The surface covered by this 71-residue minibinder is a largely helical face of a GTP pyrophosphokinase from the Terrabacteria group. Aromatic and aliphatic side chains line it, with lysines and loops along its margins.

Target sequence: MIYTTLTKEALKIAYEAHKEQLDKSGLPYIFHPFYLASKMKGEYSICVALLHGVVEDSNYTINDLIGAGFLLEVIEAIRMLIYSKDSLYFDYIKEIKNNMLAAIVKIEDLKHNSDLTRLNQITIRG

Starting binder: MSEEEEEERLEELYEEIFAILFNLLDFTEDEAEDIVEFLRENGTLEQIEPPLDLLRNIAKINAKAEAEAEQ

The predicted pose of the binder on its target:
């Protein structure tokens, strides 16, 4: 009930944070969170997918997201996804398994990065 | 699908994206136009379908929540 507008707010924040950002291949980065969120089935996982890179890649802070009304469960999933880059792989997997929102988003993140890399590196003419 | 059929398909998707943003999610006309233009300039058909699916899901979630709030 209290979260009926959160996916709209998450969409606006993600768009504003990423609209000028390019990925490593030079393509618009925003298609990444859009793709991840399109695979999510619930309000909370949609929010996590849209927002997972916002703190790392823009001037938005965790406190800004709390102030916008996102629940602690969503915020903690975002924190886990942020810190995954600096953790040992084994420790990272243990933490992600303990947070289902983070796990679902990370699985799709890994799939999407593989698909995008494969498309950009296809050199064989079909 | 021919190139012309793909372009017609894309225009239908852009129109639906705008309608969802503006009419169902209460984005301003300027915000909806900015998002659609961004997608038009940067997206292929394969890249545009996930954002449309996302917007459809968000609209459904919002409509369901509004219906439950009236009870």
């Amino acid at each position: 009930m209290i979260y009926t507008t959160l996916t709209k707010e998450a969409l606006k924040i993600a768009y504003e944070a990423h609209k000028e950002q390019l990925d490593k291949s030079g393509l618009p980065y925003i298609f990444h969170p859009f793709y991840l969120a399109s695979k999510m089935k619930g309000e909370y996982s949609i929010c996590v997918a849209l927002l997972h890179g916002v703190v790392e890649d823009s001037n938005y802070t965790i406190n800004d997201l709390i102030g916008a009304g996102f629940l602690l469960e969503v915020i903690e999933a975002i924190r886990m996804l942020i810190y995954s880059k600096d953790s040992l792989y084994f420790d990272y997997i243990k933490e992600i398994k303990n947070n289902m929102l983070a796990a679902i988003v990370k699985i799709e993140d890994l799939k999407h990065n593989s698909d995008l890399t494969r498309l950009n590196q296809i050199t064989i003419r079909g | 699908m021919s190139e012309e059929e793909e372009e017609e398909r894309l225009e239908e998707l852009y129109e639906e994206i705008f309608a969802i943003l503006f009419n169902l999610l209460d984005f301003t006309e300027d915000e909806a136009e900015d998002i659609v233009e961004f997608l038009r300039e940067n997206g292929t058909l394969e890249q545009i379908e996930p954002p449309l699916d996302l917007l459809r899901n968000i609209a459904k979630i919002n409509a369901k929540a509004e219906a439950e709030a009236e009870q």

Every structure and every verdict on binding here came from computation, not from experiment.

In the starting model, the binder's first helix and following loop lay by target Lys8, Leu11 and Lys12. Its second helix covered target Tyr15, Pro28 and Phe31, and its third ran from target Phe31 and Phe34 past Ile46 and Thr7 to the N-terminus. Each variant was made from the baseline, the best design up to that point, and compared with it.

## Variant 1: N62Y + E66K

N62Y + E66K was predicted to impair binding severely. In the third helix, binder Asn62 had grazed target Thr4 and Thr7, while Glu66 had no lasting contact. With an aromatic ring and a reversed charge, no reliable pose emerged, a loss those sparse contacts did not explain.

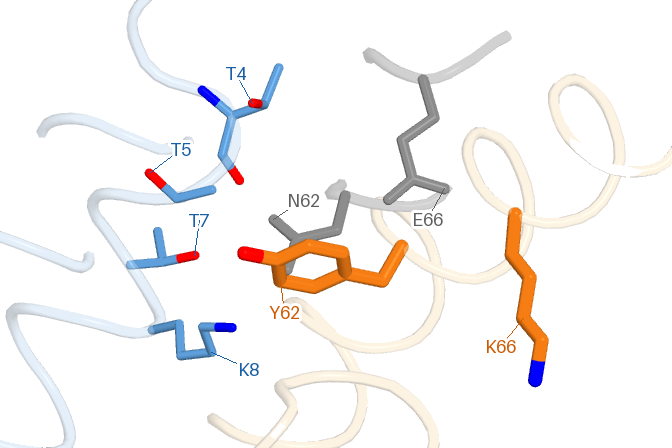
N62Y + E66K overlaid on the earlier pose near target Thr4, Thr7 and Lys8, with old side chains gray, new ones orange and target residues blue. The close-ups each come from a single predicted structure, whose polar contacts are dashed; the text goes by what most predictions agree on, which may be fewer bonds.

## Variant 2: L25A + P50G

With L25A + P50G, the modelled interface deteriorated sharply. Binder Leu25 had hydrogen-bonded through its backbone to target Lys8, and binder Pro50 had rested on target Tyr35. The variant had no dependable placement. Both edits removed nonpolar bulk, and glycine may also have loosened the third helix, but their effects could not be separated.

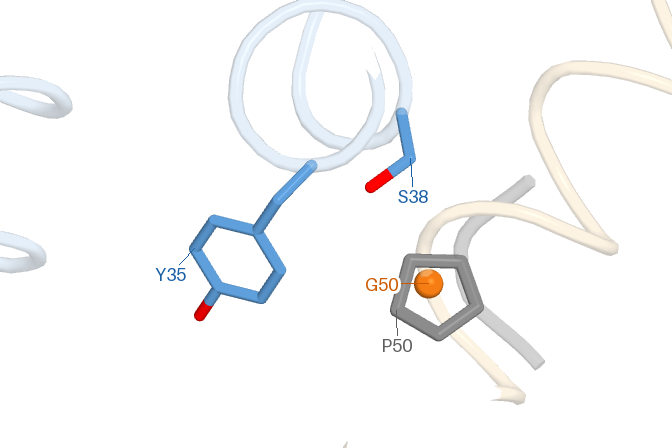
P50G beside target Tyr35 and Ser38.

## Variant 3: I35T

The I35T variant was predicted to bind far worse. Binder Ile35, in the second helix, had packed against target Tyr15, and with threonine the complex could not be modelled convincingly. Threonine is also branched, but smaller and polar, which suggested that the target's ring needed a substantial hydrocarbon partner.

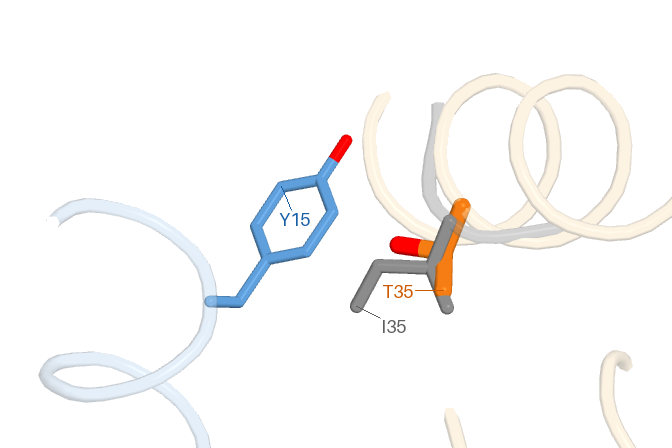
I35T overlaid on the earlier pose beside target Tyr15.

## Variant 4: N42H + E66K

N42H + E66K was predicted to improve binding, and both edits entered the baseline. Binder His42 lay against target Pro28, as asparagine had, while Lys66 now brushed target Tyr3. Binder Asp34 also gained packing and a hydrogen bond with target Tyr15. A flat imidazole may suit the proline ring, although neither edit could be credited alone.

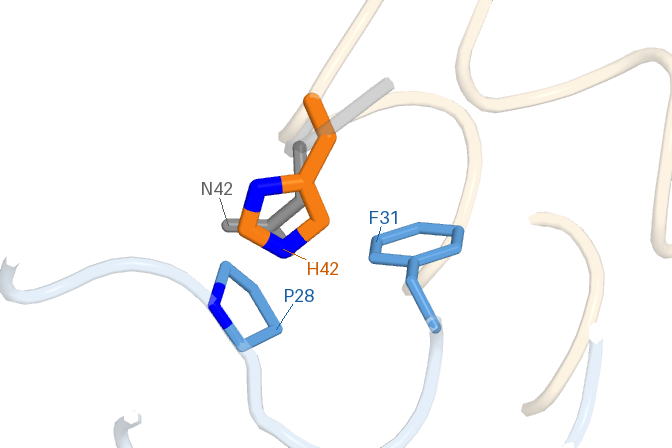
N42H near target Pro28 and Phe31.

## Variant 5: L39R + I58L

Predicted binding was much weaker with L39R + I58L. Binder Leu39 had contacted target Phe31, and binder Ile58 had sat against target Thr7 and Ile46. No trustworthy pose remained. A charge beside the phenylalanine was a plausible cause, though the change in branching at position 58 came with it.

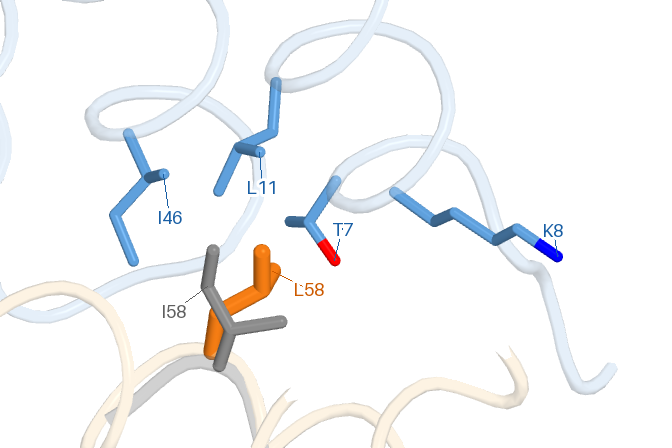
I58L overlaid on the earlier pose among target Thr7, Lys8, Leu11 and Ile46.

## Variant 6: N62Y

N62Y alone was predicted to impair binding greatly. Binder Asn62 had only skimmed target Tyr3, Thr4 and Thr7, yet the tyrosine variant found no reliable pose. The edit was unfavorable in this background, for reasons the contacts left unclear.

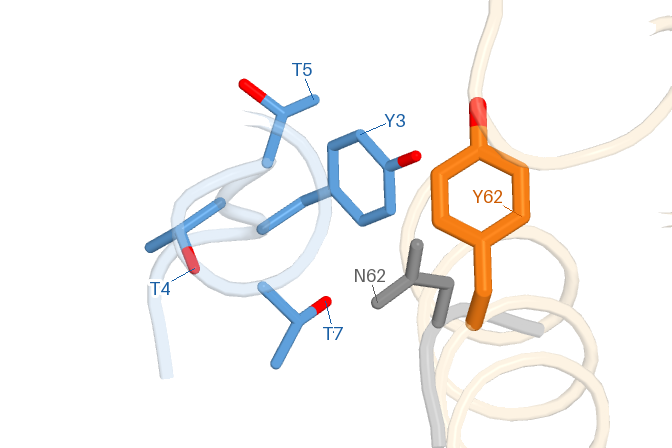
N62Y overlaid on the earlier pose near target Tyr3, Thr4, Thr5 and Thr7.

## Variant 7: I35V

I35V was predicted to bind more weakly. Binder Val35 still met target Tyr15, but binder Phe27 lost contact with target Lys8, and binder Ile61 with target Gly42. Binder Asp26 traded its backbone hydrogen bond to that lysine for a salt bridge. The milder loss than with threonine suggested that both nonpolar character and size mattered here.

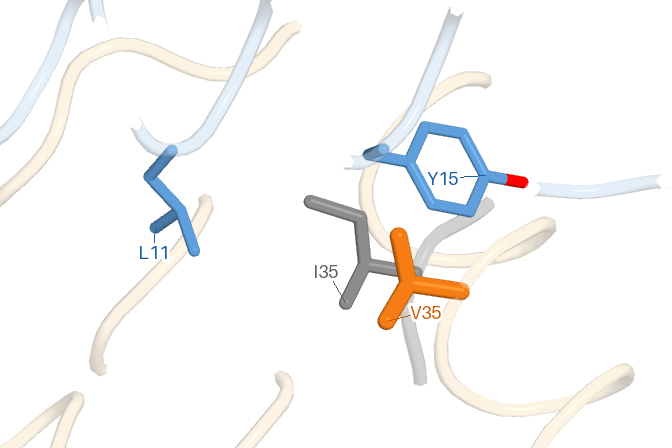
I35V beside target Leu11 and Tyr15.

## Variant 8: P50V + L54W

The modelled interface deteriorated greatly with P50V + L54W, and the binder adopted a different pose. Its Leu54 had nestled among target Phe34, Ala37, Ser38 and Ile46, whereas Trp54 met target Phe31, Tyr35 and His112. Binder Val50 lost the proline's hold on target Tyr35. The indole was probably too large for the original hollow, though it was not tested alone.

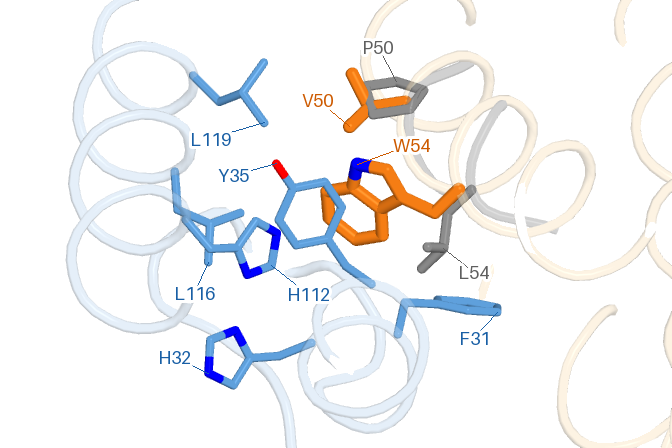
P50V + L54W near target Phe31, Tyr35 and His112, with the old binder overlaid on the new pose.

## Variant 9: L39V + N62Y

L39V + N62Y was predicted to bind far worse. Neither binder Leu39's packing on target Phe31 nor Asn62's light touch near the target's N-terminus had a dependable counterpart in the new model. Since N62Y alone had done the same to this baseline, little could be learned about valine.

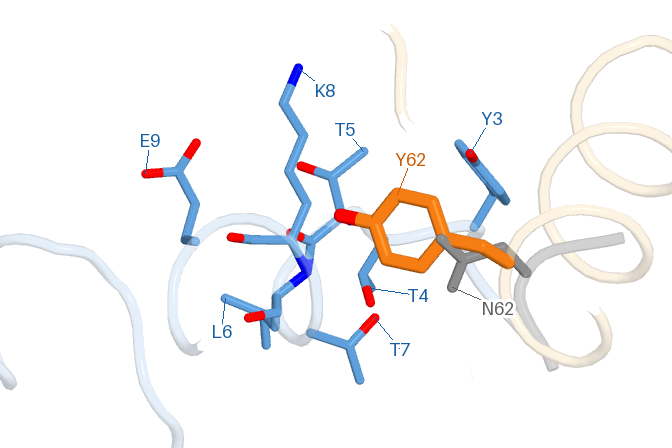
N62Y overlaid on the earlier pose beside target residues Tyr3 through Glu9.

## Variant 10: D26F + I35A

For D26F + I35A, predicted binding was much weaker, with no credible pose. Binder Asp26, in the loop, had made a backbone hydrogen bond to target Lys8, and phenylalanine removed a negative charge near that lysine. Alanine stripped away most of the side chain facing target Tyr15. This fitted the earlier results at position 35, although either edit could have contributed.

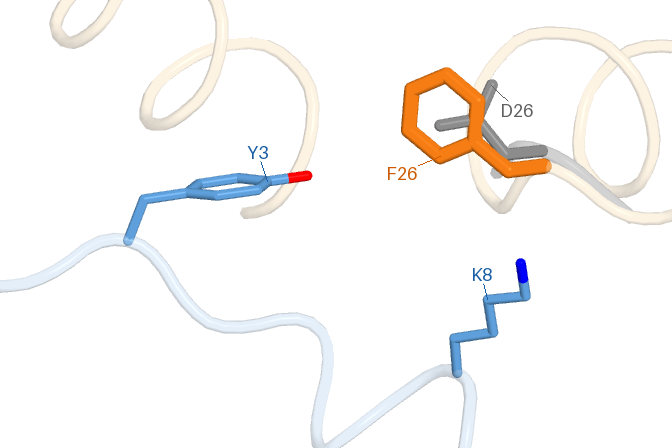
D26F overlaid on the earlier pose near target Tyr3 and Lys8.

## Variant 11: Q47V + L54E

Q47V + L54E was predicted to impair binding severely. Binder Gln47 had leaned on target Phe31, and Leu54 had filled the hollow by target Phe34 and Ile46. The variant could not be placed reliably. Burying a carboxylate in that mostly nonpolar site was a likely cost, perhaps compounded by valine's shorter reach.

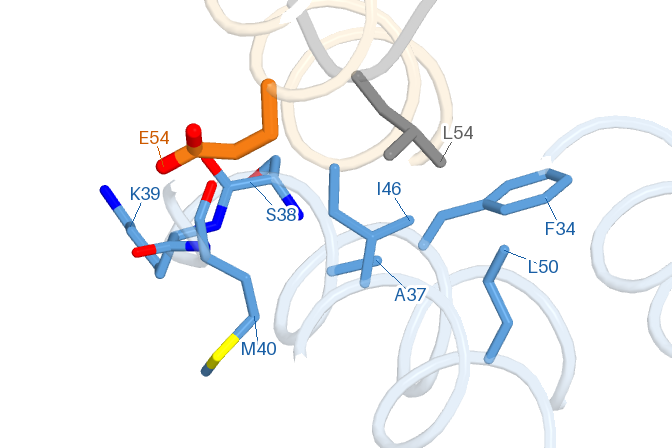
L54E overlaid on the earlier pose among target Phe34, Ala37, Ser38 and Ile46.

## Variant 12: P51V

With P51V, the modelled interface improved, and the edit was carried forward. In the baseline, binder Pro51 had touched only target Phe34; valine reached target Phe31 as well, although binder Phe38 lost contact with target Pro28. The branched side chain may have fitted the paired rings better, while restoring a backbone NH early in the third helix.

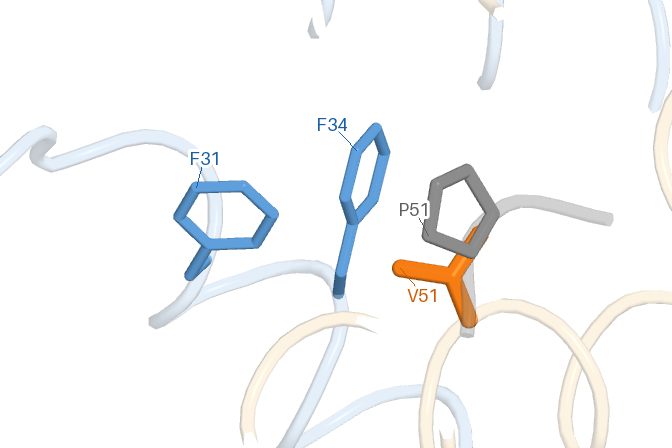
P51V beside target Phe31 and Phe34.

## Variant 13: L25M + I58L

L25M + I58L left predicted binding about the same, and the baseline stood. Binder Met25 packed against target Lys8, which leucine had only brushed. Binder Leu58 kept target Thr7 and Ile46 but lost Leu11, and binder Ile61 left target Gly42. Both sites seemed to tolerate similar nonpolar residues, pointing toward arginine as the main difficulty in variant 5.

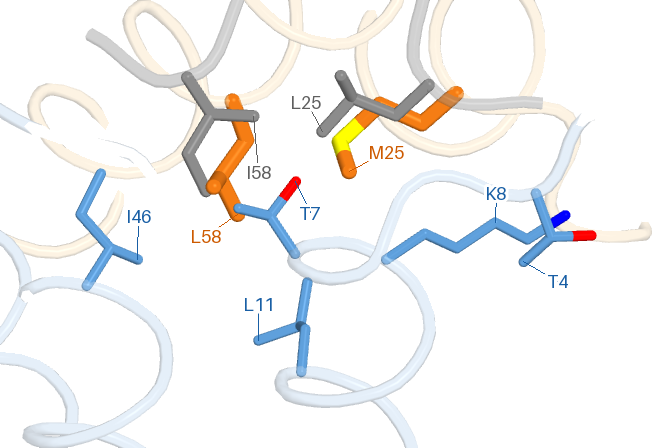
L25M + I58L among target Thr7, Lys8, Leu11 and Ile46.

## Variant 14: L25H + N62W

The L25H + N62W variant was predicted to bind worse. Binder His25 grazed target Lys8 but no longer Leu11, while binder Trp62 met target Thr4 just as asparagine had in this baseline. Binder Lys66 lost target Tyr3. The larger ring thus found no new partner, but neither edit could be singled out.

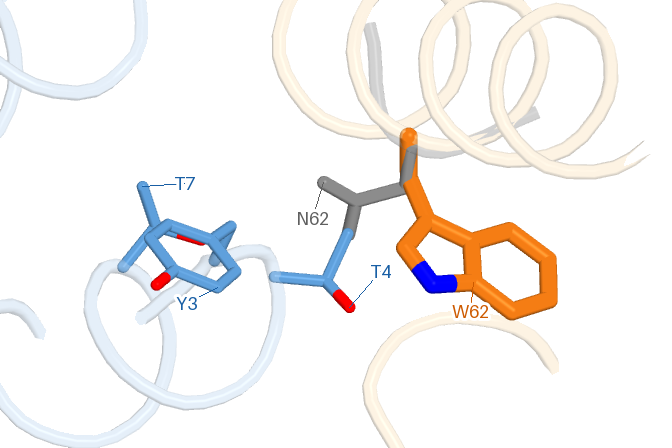
N62W near target Tyr3, Thr4 and Thr7.

## Variant 15: N57Q + N62Y

N57Q + N62Y was predicted to bind more tightly and became the baseline. Binder Asn57 had hydrogen-bonded to the backbone of target Met40; the longer glutamine bonded to that of Ser38 and packed against target Ile46. Binder Tyr62 lay on target Thr5 and Lys8 instead of Thr4.

Binder Leu25 regained its backbone bond to target Lys8, Leu55 reached target Leu11, and Ile61 reached target Thr7. Contacts from binder Ile61 to target Gly42 and from Lys66 to target Tyr3 disappeared. Given tyrosine's earlier results, Gln57, Val51 or both may have seated the helix so as to accommodate it.

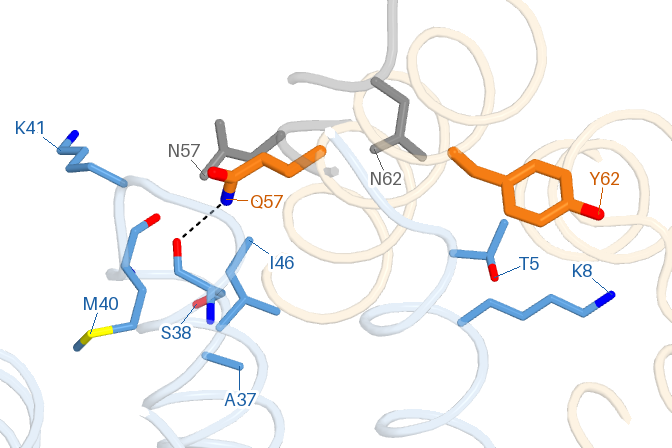
N57Q + N62Y near target Thr5, Lys8, Ser38, Met40 and Ile46.

## Variant 16: F27A + A65Q

Predicted binding was far weaker with F27A + A65Q, and the pose shifted. Binder Phe27 had spanned target Lys8, Leu11 and Lys12, but alanine held none of them. Binder Ala65 had fitted against target Tyr3, Thr4 and Thr5, whereas glutamine hydrogen-bonded to target Glu43. Binder Leu55, Ile58 and Ile61 also lost contacts. One polar bond apparently could not replace so much packing.

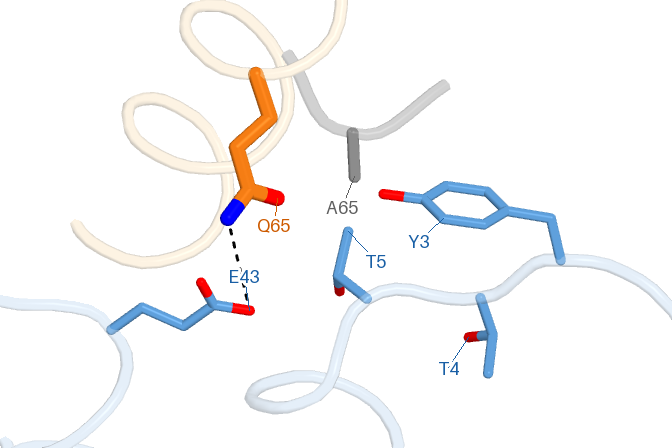
A65Q near target Tyr3, Thr4, Thr5 and Glu43.

## Variant 17: Q47F

Q47F was predicted to impair binding. Binder Phe47 kept glutamine's contact with target Phe31 and added target Leu27, while binder His42 and Ile48 also reached Phe31. However, binder Phe38 lost that ring, and Asp34 lost its packing and backbone bond with target Tyr15. The added bulk may have displaced the second helix.

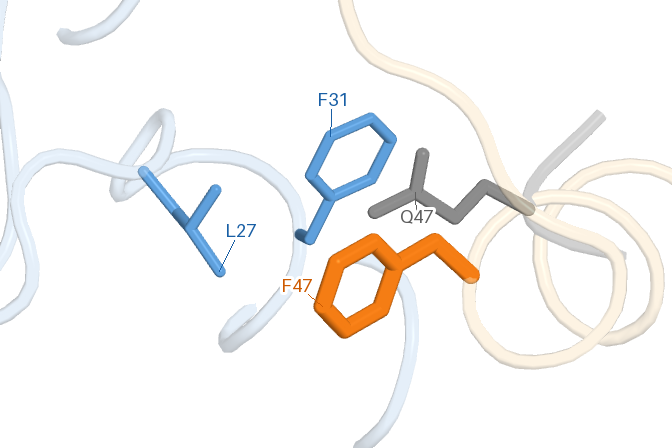
Q47F beside target Leu27 and Phe31.

## Variant 18: L55V + I58Y

The modelled interface deteriorated sharply with L55V + I58Y. Binder Val55 no longer reached target Leu11. Binder Tyr58 retained isoleucine's partners, target Thr7, Leu11 and Ile46, and added a hydrogen bond to the Thr7 backbone. Yet binder Ile61, Tyr62 and Lys64 lost target Thr7, Thr5 and Tyr3, respectively, suggesting that the ring, the shortened neighbor or both had unsettled the helix.

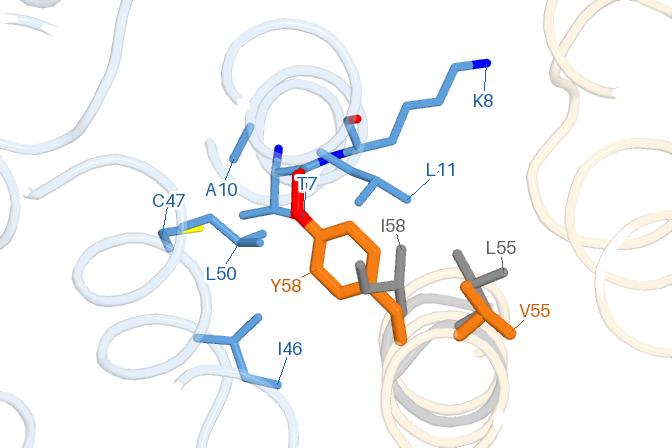
L55V + I58Y among target Thr7, Leu11, Ile46 and Leu50.

## The resulting design

Variant 15 was the best overall, carrying N42H + P51V + N57Q + N62Y + E66K. It was predicted to bind far better than the starting design, with a confidently modelled interface.

Final binder: MSEEEEEERLEELYEEIFAILFNLLDFTEDEAEDIVEFLREHGTLEQIEPVLDLLRQIAKIYAKAKAEAEQ

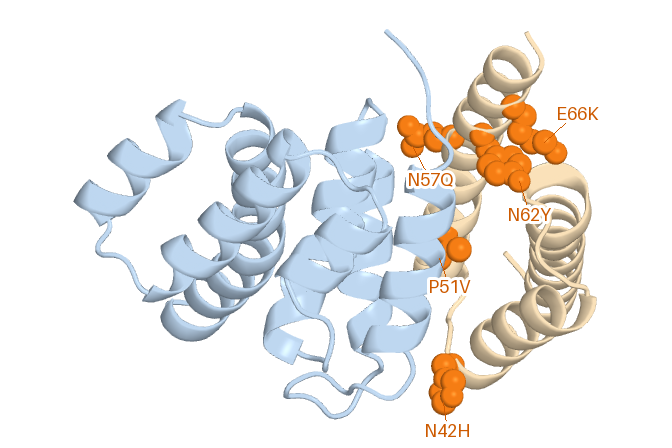
The whole final complex, with the target pale blue, the binder pale orange and side chains that differ from the start as orange spheres.

The predictions favored closely fitted nonpolar side chains across this face. The clearest single-edit evidence supported binder Ile35 against target Tyr15, Val51 against target Phe31 and Phe34, and glutamine over phenylalanine at binder position 47. Paired edits suggested keeping binder Phe27 over target Lys8, Leu11 and Lys12, Leu39 on target Phe31, Leu54 in the hollow by target Phe34, Leu55 on target Leu11, and isoleucine or leucine at 58 between target Thr7 and Ile46.

Around that core, the favored design placed binder His42 on target Pro28, Gln57 at the target's Ser38 backbone and a small Ala65 against its N-terminus. Tyr62 was favored only in the company of Val51 and Gln57. The predictions weighed against shrinking the nonpolar anchors, putting charges in their place, or adding large rings at binder positions 47, 54 and 58, even when those rings made new contacts.